# Designing a minibinder against a bacterial GAF domain-containing protein

Target, a bacterial GAF domain-containing protein: MNYNSLNDQLNALLNTDDFLVNSAQFCAFVFDEIKELNWAGFYFYRDELLQLGSFQGKPACNPIAMGKGVCGTAAESRKSILVEDVHQFPGHIACDAASNSELVIPLIKQGKLIGIFDMDSPKLSRFTTEDKEGMEKICQSYLDKTKFLYF

Starting binder, 66 residues: GLSAEEQLDRIEHPLMFEYIDFSEIARESKSEEEREAARAELDELRARLKQVFYLQEVVAEEKRNQ

This is the structural model for those sequences.
């Protein structure tokens, strides 16, 4: 996967600073360009919880408590989490039994936790360190282009 | 002042942070010795977290029955 090229394409796609537009476009873009995903979406940090935002895939859990599951742990720790097998992750929250691997990127702008971006795959070990680093860059471009008036 | 739930979260969270750190080492370290040591730490952390999760469920069940 060429994440520099994907990042250039995303920056061209996001031609506004609107939160709703950009989050919807981001999810569709990622779900279309990164293969073997069964879910991709945002949870935004609001009211001390992770609240479901835009996504592609089947209906998901909401809300997610800080520190709980892969998403909650990524938000609390402010670190990206790459899970090769969700069934081995302590405290995993199984919203969709079809998901076997997961990559979660925390969204931090100017020191403030905005939320997380979560990607699931039905394949084990779908995500690599290159995917994690590439998605960190792509998520940063989304953050740079988007105005968060409600956070 | 902390509830039992809050006390258990304060035990769980640092263990989960260690789990994430060692998981990265086990996957990404170029040293087999470091990867092996990290896997041993993950086994220990899973056992400790299993105990914490059990206690969290006990507390949650007690609240549902009140």
């Amino acid at each position: 996967m060429n994440y520099n090229s994907l990042n250039d394409q995303l920056n061209a796609l996001l031609n506004t600073d609107d939160f709703l537009v950009n989050s919807a476009q981001f999810c569709a873009f990622v779900f279309d360009e990164i293969k073997e995903l069964n879910w991709a979406g945002f949870y935004f940090y609001r009211d001390e919880l992770l609240q479901l935002g835009s996504f592609q895939g089947k209906p998901a859990c909401n809300p997610i408590a800080m520190g709980k599951g892969v998403c909650g742990t990524a938000a609390e720790s402010r670190k990206s989490i790459l899970v090769e097998d969700v069934h081995q992750f302590p405290g995993h929250i199984a919203c969709d039994a079809a998901s076997n691997s997961e990559l979660v990127i925390p969204l931090i702008k100017q020191g403030k936790l905005i939320g997380i971006f979560d990607m699931d795959s039905p394949k084990l070990s779908r995500f690599t360190t290159e995917d994690k680093e590439g998605m960190e860059k792509i998520c940063q471009s989304y953050l740079d282009k988007t105005k968060f008036l409600y956070f | 002042g902390l509830s039992a739930e809050e006390q258990l979260d304060r035990i769980e969270h640092p263990l989960m942070f260690e789990y994430i750190d060692f998981s990265e080492i086990a996957r990404e370290s170029k040293s087999e010795e470091e990867r092996e040591a990290a896997r041993a730490e993950l086994d220990e952390l899973r056992a400790r977290l299993k105990q914490v999760f059990y206690l969290q469920e006990v507390v949650a069940e007690e609240k549902r029955n009140q």

The site on the target includes Thr73, Glu76, Ser77, Gln88, Thr129 and Lys132 in helices, Ile81 and Leu82 in strands, and Lys68, Lys79, Glu84, Phe89, Pro90 and Gly91 in loops. The binder lays helix 1 across this surface, while helix 2 meets target Pro90 and Gly91.

All structures and binding effects here are computed, not measured. Each variant is made from, and compared with, the best design so far, called the parent.

## The Pro90 loop and the middle of helix 1

Q: Binder Phe53, in helix 2, rests against target Pro90 and Gly91. What does Phe53Gln do?

A: It is predicted to strengthen binding, and the variant becomes the parent. Gln53 still lies against Pro90 and adds hydrogen bonds to the backbone of Pro90 and Gly91. An amide probably suits this loop because it can pair with exposed backbone groups, which a phenyl ring merely covers.

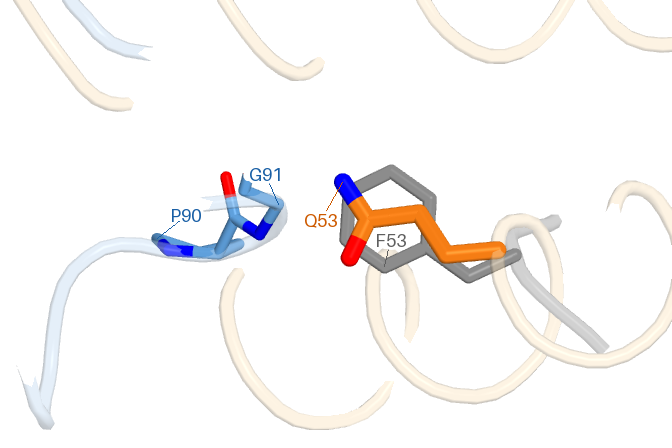
Phe53Gln beside target Pro90 and Gly91, with the old side chain gray, the new one orange and target residues blue, as in all the close-ups. Only one of the repeated predictions is pictured each time, with dashes for its possible hydrogen bonds; only those that persist from model to model count as bonds in the text.

Q: In helix 1, binder Tyr19 contacts target Phe89 and Pro90 and hydrogen-bonds to the Gln88 backbone, while binder Glu24 pairs in this parent with target Lys79. How does Tyr19Phe + Glu24Asp fare?

A: The pair is predicted to strengthen binding, and both mutations are carried forward. Phe19 gives up the hydrogen bond but keeps the ring contacts. Asp24 forms salt bridges with target Lys79 and Lys132, and binder Arg27 gains one with target Glu84. Better charge pairing may help, though neither mutation can be credited separately.

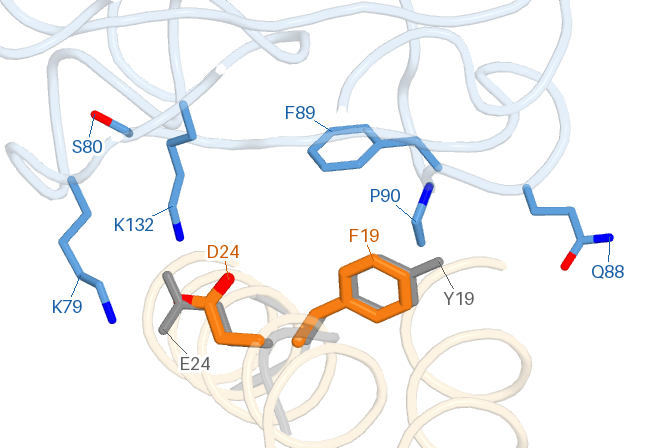
Tyr19Phe + Glu24Asp with target Lys79, Gln88, Phe89, Pro90 and Lys132.

Q: Binder Ile20, in helix 1, sits against target Thr73 and Ile81. What follows from Ile20Val?

A: Predicted binding is essentially unchanged, so the parent keeps Ile20. Valine retains Ile81 and touches target Lys79 in place of Thr73. Either branched, nonpolar side chain seems adequate here.

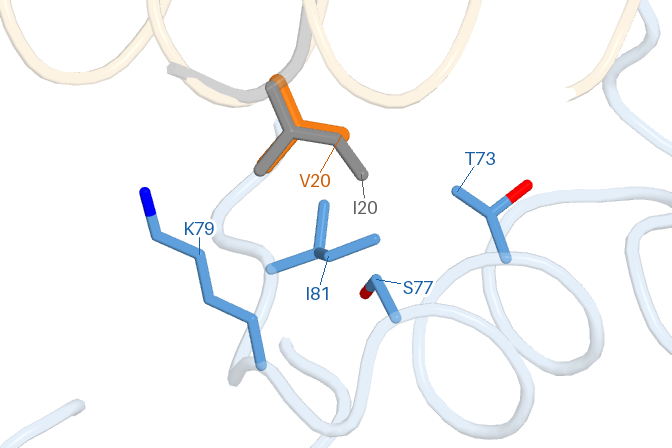
Ile20Val among target Thr73, Ser77, Lys79 and Ile81.

## Around target Leu82, Phe89 and Lys68

Q: Binder Arg27, in helix 1, lies against target Leu82, hydrogen-bonds to its backbone and forms a salt bridge with Glu84, although the like-charged Lys132 is close. What happens with Arg27Lys?

A: This mutation is predicted to weaken binding greatly, and arginine stays. Lys27 keeps the backbone hydrogen bond and touches Leu82 and Glu84, but the salt bridge is gone. Arginine's broad guanidinium group can probably serve the backbone and the carboxylate together, as lysine's single amino group does not.

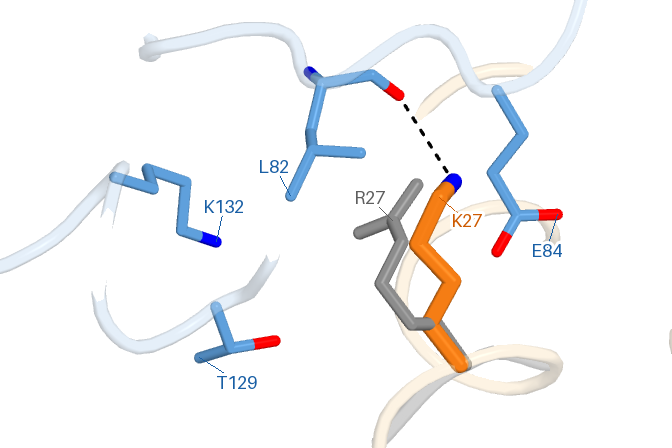
Arg27Lys near target Leu82, Glu84, Thr129 and Lys132.

Q: Binder Phe19 covers target Phe89 and Pro90, and binder Gln53 touches Pro90 and hydrogen-bonds to the Gly91 backbone. What is the effect of Phe19Met + Gln53Thr?

A: Much weaker binding is predicted, and the pair is set aside. Met19 reaches the same partners, but Thr53 only grazes the loop. Binder Ile20 also loses target Thr73, and binder Arg46 loses a hydrogen bond to the target Gln88 backbone. Threonine may be too short, and methionine a poorer match than a flat ring; their shares are unknown.

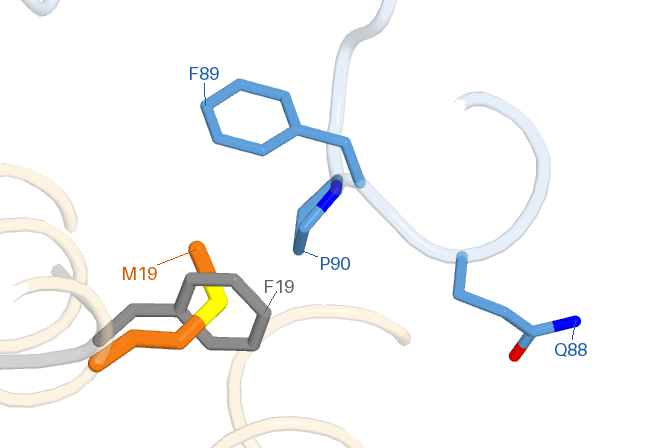
Phe19Met with target Gln88, Phe89 and Pro90.

Q: Binder Glu12, in helix 1, forms a salt bridge with target Lys68, which binder Gln56 in helix 2 just brushes. What comes of Glu12Thr + Gln56Glu?

A: Together they are predicted to weaken binding sharply, so neither is kept. Thr12 has no stable partner, and Glu56 only skims target Gly91. Binder Met16 gains target Pro90, but binder Phe17, Ile20 and Arg46 lose contacts with target Glu76, Thr73 and Gln88, respectively. Losing the Lys68 salt bridge may let the binder shift, though either mutation could contribute.

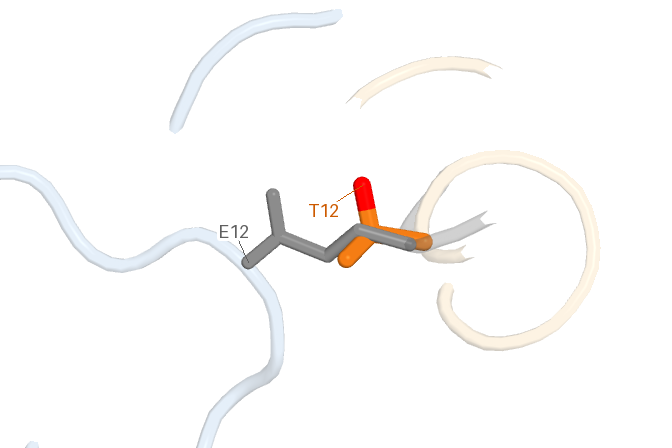
Glu12Thr, with the old binder laid onto the new pose and no target residue near enough to draw.

Q: Binder Phe19 lies on target Phe89 and Pro90. Farther along helix 1, binder Glu28 touches and hydrogen-bonds to target Thr129 and forms a salt bridge with Lys132. What does Phe19Ser + Glu28Met do?

A: The variant is predicted to weaken binding severely and is dropped. It cannot be placed reliably on the target, so there are no new contacts to read. Removing an aromatic ring and a charged anchor together plausibly costs too much, but the effects cannot be separated.

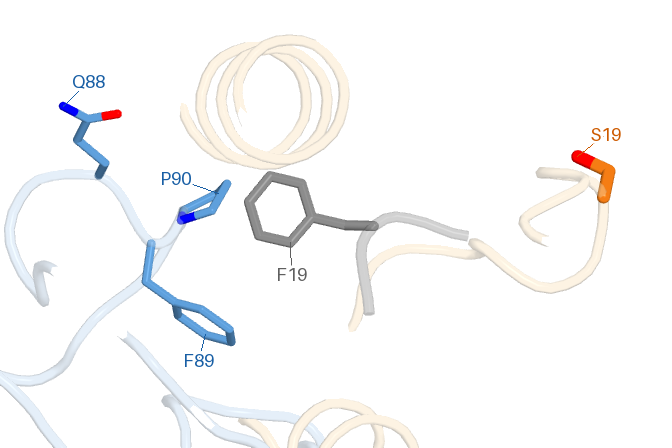
Phe19Ser, with the variant laid onto the parent's pose beside target Gln88, Phe89 and Pro90.

## Around target Glu76 and Pro90

Q: Binder His13, in helix 1, makes only glancing contact with target Gly67 and Glu76. How does His13Arg compare?

A: Arginine is predicted to strengthen binding, making this variant the new parent. Arg13 lies along Glu76 and forms a salt bridge with it, and binder Gln53 regains a hydrogen bond to the target Pro90 backbone. A long, reliably positive side chain likely suits this acid better than the shorter, mostly neutral histidine.

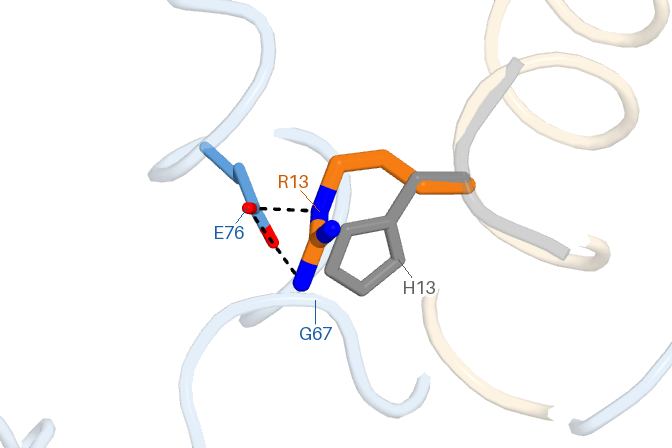
His13Arg next to target Gly67 and Glu76.

Q: Binder Glu12 pairs with target Lys68, and binder Leu49 in helix 2 leans on target Pro90. What results from Glu12Ile + Leu49Phe?

A: The combination is predicted to weaken binding substantially, and the parent stands. Ile12 scarcely reaches Pro90, while Phe49 still rests on it. Binder Arg13 gains a hydrogen bond to the target Met66 backbone but no longer lies along Glu76, and binder Phe17 gains target Thr73. Binder Arg46 and Gln53 lose their hydrogen bonds to the target Gln88 and Pro90 backbone. The missing salt bridge, the bulkier ring or both may unsettle the fit.

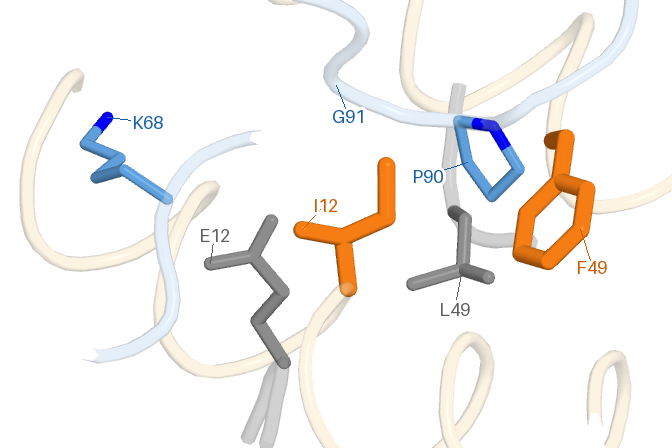
Glu12Ile + Leu49Phe with target Lys68, Pro90 and Gly91.

## Target Thr129 and Lys132, and the helix 2 contacts

Q: Binder Glu28 engages target Thr129 and Lys132. What happens with Glu28Leu?

A: Leucine is predicted to weaken binding and is not adopted. It touches Thr129 but can form neither the hydrogen bond nor the salt bridge. Binder Asp24 also loses target Lys132, and binder Arg27 loses its polar links to target Leu82 and Glu84, suggesting that Glu28 steadies its neighbors.

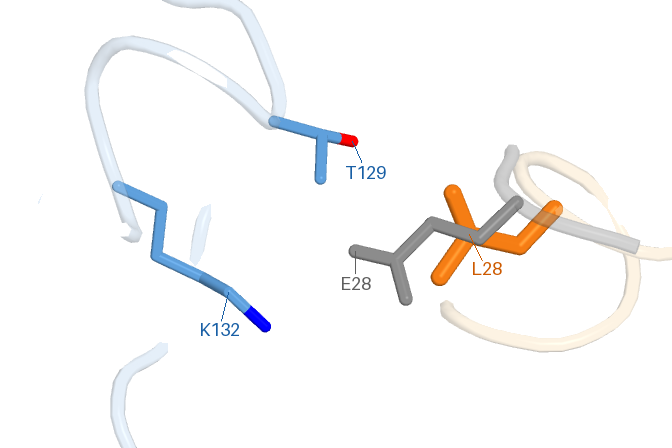
Glu28Leu beside target Thr129 and Lys132.

Q: Binder Gln53 touches target Pro90 and hydrogen-bonds to the backbone there and at Gly91. What does the reversal Gln53Phe do in this parent?

A: It is predicted to weaken binding, so Gln53 remains. The ring again covers Pro90 and Gly91 without hydrogen bonding, which supports the inference that this loop rewards a polar group able to reach its backbone.

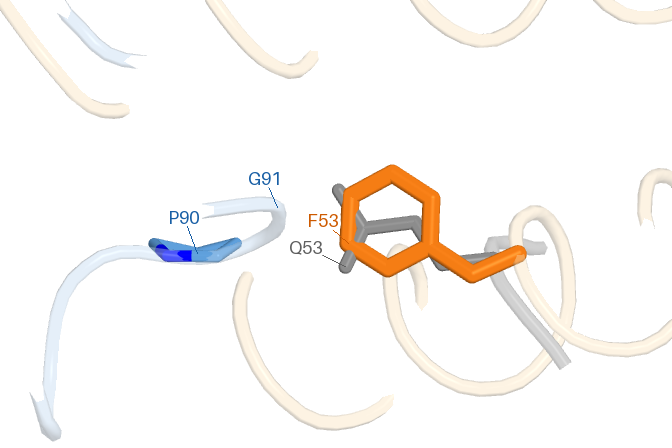
Gln53Phe at target Pro90 and Gly91.

Q: Binder Gln56 has only a marginal contact with target Lys68. What is the effect of Gln56His?

A: The prediction is for weaker binding, and glutamine is retained. His56 is just as peripheral. Binder Arg46 gains close contact with target Gln88, while binder Gln53 loses its hydrogen bond to the target Pro90 backbone. These small shifts do not clearly explain the result.

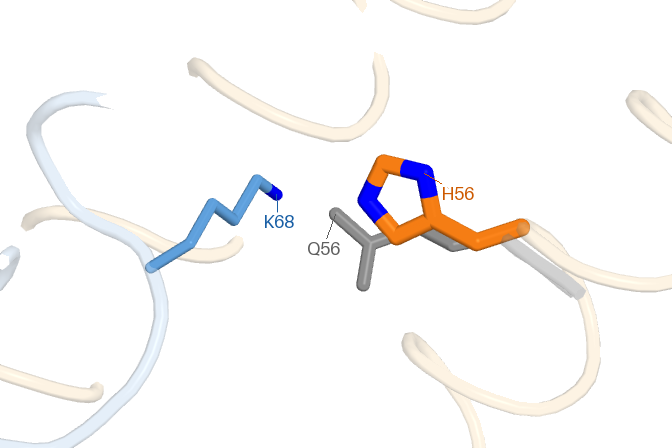
Gln56His near target Lys68.

Q: Binder Glu28 hydrogen-bonds to target Thr129 and pairs with Lys132. How does Glu28Lys fare?

A: It is predicted to weaken binding greatly and is discarded. Lys28 loses those interactions and puts a positive charge near Lys132, probably turning attraction into repulsion.

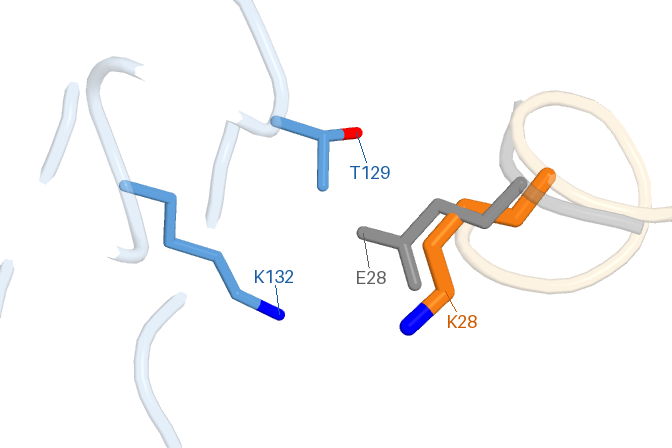
Glu28Lys with target Thr129 and Lys132.

## The target-facing side of helix 1

Q: Binder Phe17 rests on target Glu76 and Ser77. What comes of Phe17Ser?

A: Serine is predicted to weaken binding, so Phe17 stays. Ser17 makes no lasting contact with the target. Although both partners are polar, they seem to offer a surface that a large ring can cover and a small side chain cannot reach.

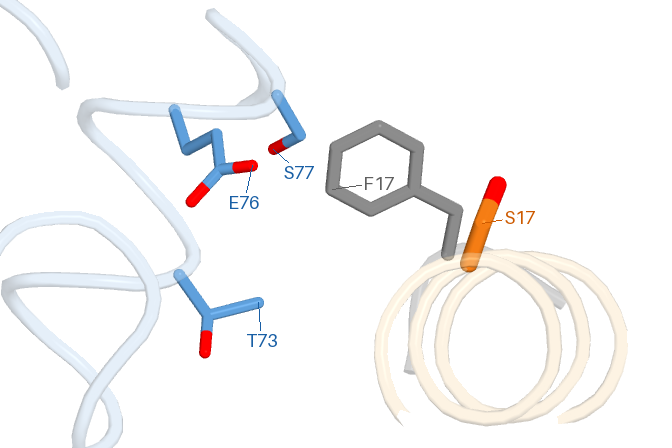
Phe17Ser near target Thr73, Glu76 and Ser77.

Q: Binder Glu28 bridges target Thr129 and Lys132. What does Glu28His do?

A: A large loss of binding strength is predicted, and the parent is unchanged. His28 keeps a hydrogen bond to Thr129 but has no salt bridge with Lys132. Binder Asp24 loses that lysine too, and binder Arg27 no longer sits close to it. With leucine and lysine also faring poorly, the negative charge appears to be the key feature.

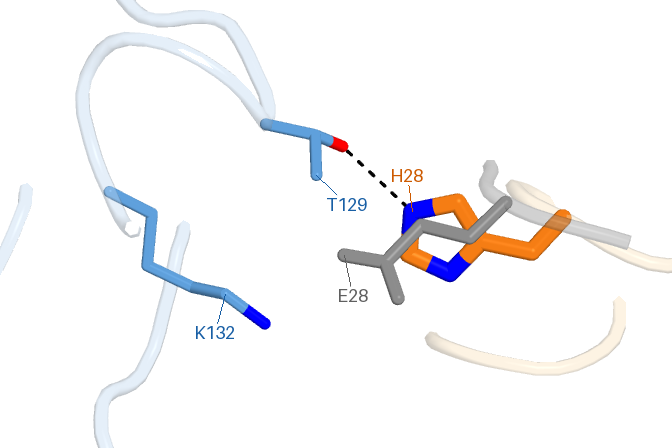
Glu28His alongside target Thr129 and Lys132.

Q: Binder Arg27 lies against target Leu82 and Glu84, bonding to the backbone of the first and the carboxylate of the second, with Lys132 nearby. What follows from Arg27Phe?

A: This variant is predicted to weaken binding sharply and is not carried forward. Phe27 contacts target Leu82, Glu84 and Thr128, but makes no polar bonds. Binder Asp24 loses target Lys132, Glu28 loses close packing with target Thr129, and Gln53 loses its hydrogen bond to target Pro90. As with lysine, surface contact apparently cannot replace arginine's full set of polar interactions.

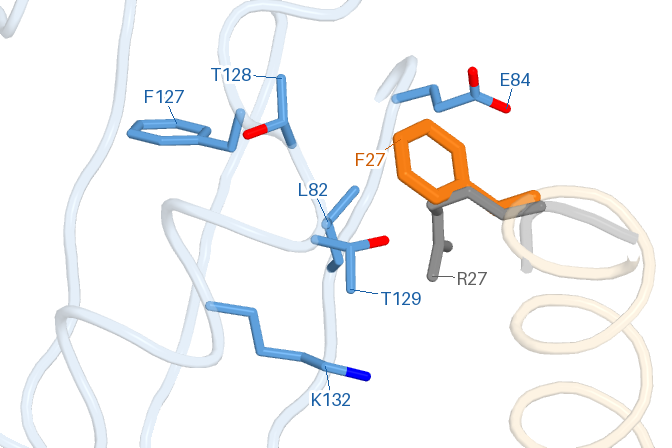
Arg27Phe among target Leu82, Glu84, Phe127, Thr128, Thr129 and Lys132.

Q: Binder Phe19 sits against target Phe89 and Pro90. What is the result of Phe19Lys?

A: Lysine is predicted to weaken binding severely, and Phe19 is kept. No dependable bound arrangement emerges. A flexible, charged side chain is probably a poor partner for these nonpolar rings, in line with the paired variants that carried methionine or serine here.

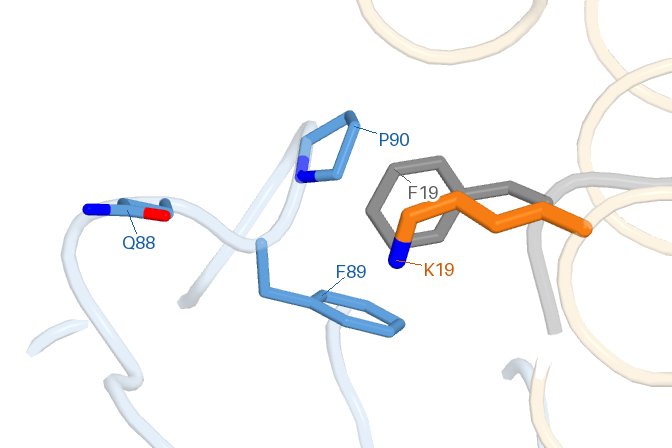
Phe19Lys with target Gln88, Phe89 and Pro90.

## The whole interface

The best design carries His13Arg + Tyr19Phe + Glu24Asp + Phe53Gln. It is predicted to bind much more strongly than the starting design, and its interface is modelled with confidence.

Final binder: GLSAEEQLDRIERPLMFEFIDFSDIARESKSEEEREAARAELDELRARLKQVQYLQEVVAEEKRNQ

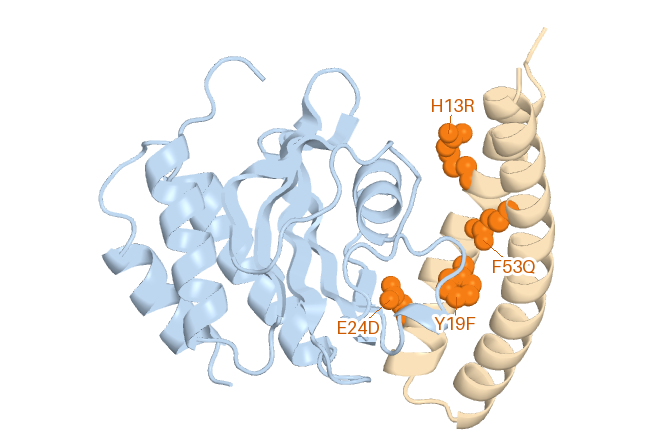
The final complex, with the target pale blue, the binder pale orange and side chains that differ from the start as orange spheres.

## What this target wants from a binder

The predictions favor a nonpolar center on helix 1: an aromatic ring at binder position 19 against target Phe89 and Pro90, a large side chain such as Phe17 over target Glu76 and Ser77, and isoleucine or valine at binder position 20 against target Ile81. Binder Met16, never varied, adds contact with target Thr73 and Phe89.

Around that center, they favor matched charges. Binder Arg13 pairs with target Glu76, binder Arg27 with target Glu84 and the Leu82 backbone, and binder Glu28 with target Lys132 and Thr129. Binder Asp24 also meets Lys132, binder Asp21 meets target Lys79, and binder Asp9 and Glu12 meet target Lys68. The evidence for Asp24 and Glu12 comes only from paired mutations, and Asp9 and Asp21 were not varied.

On helix 2, the predictions favor glutamine at position 53 to reach the backbone of target Pro90 and Gly91, with binder Leu49 on Pro90 and binder Arg46 at the target Gln88 backbone.

They argue against shrinking binder Phe17 to serine, putting a charge at position 19, removing or reversing the charge at 28, placing phenylalanine at 53 or histidine at 56, and replacing Arg27, even with lysine.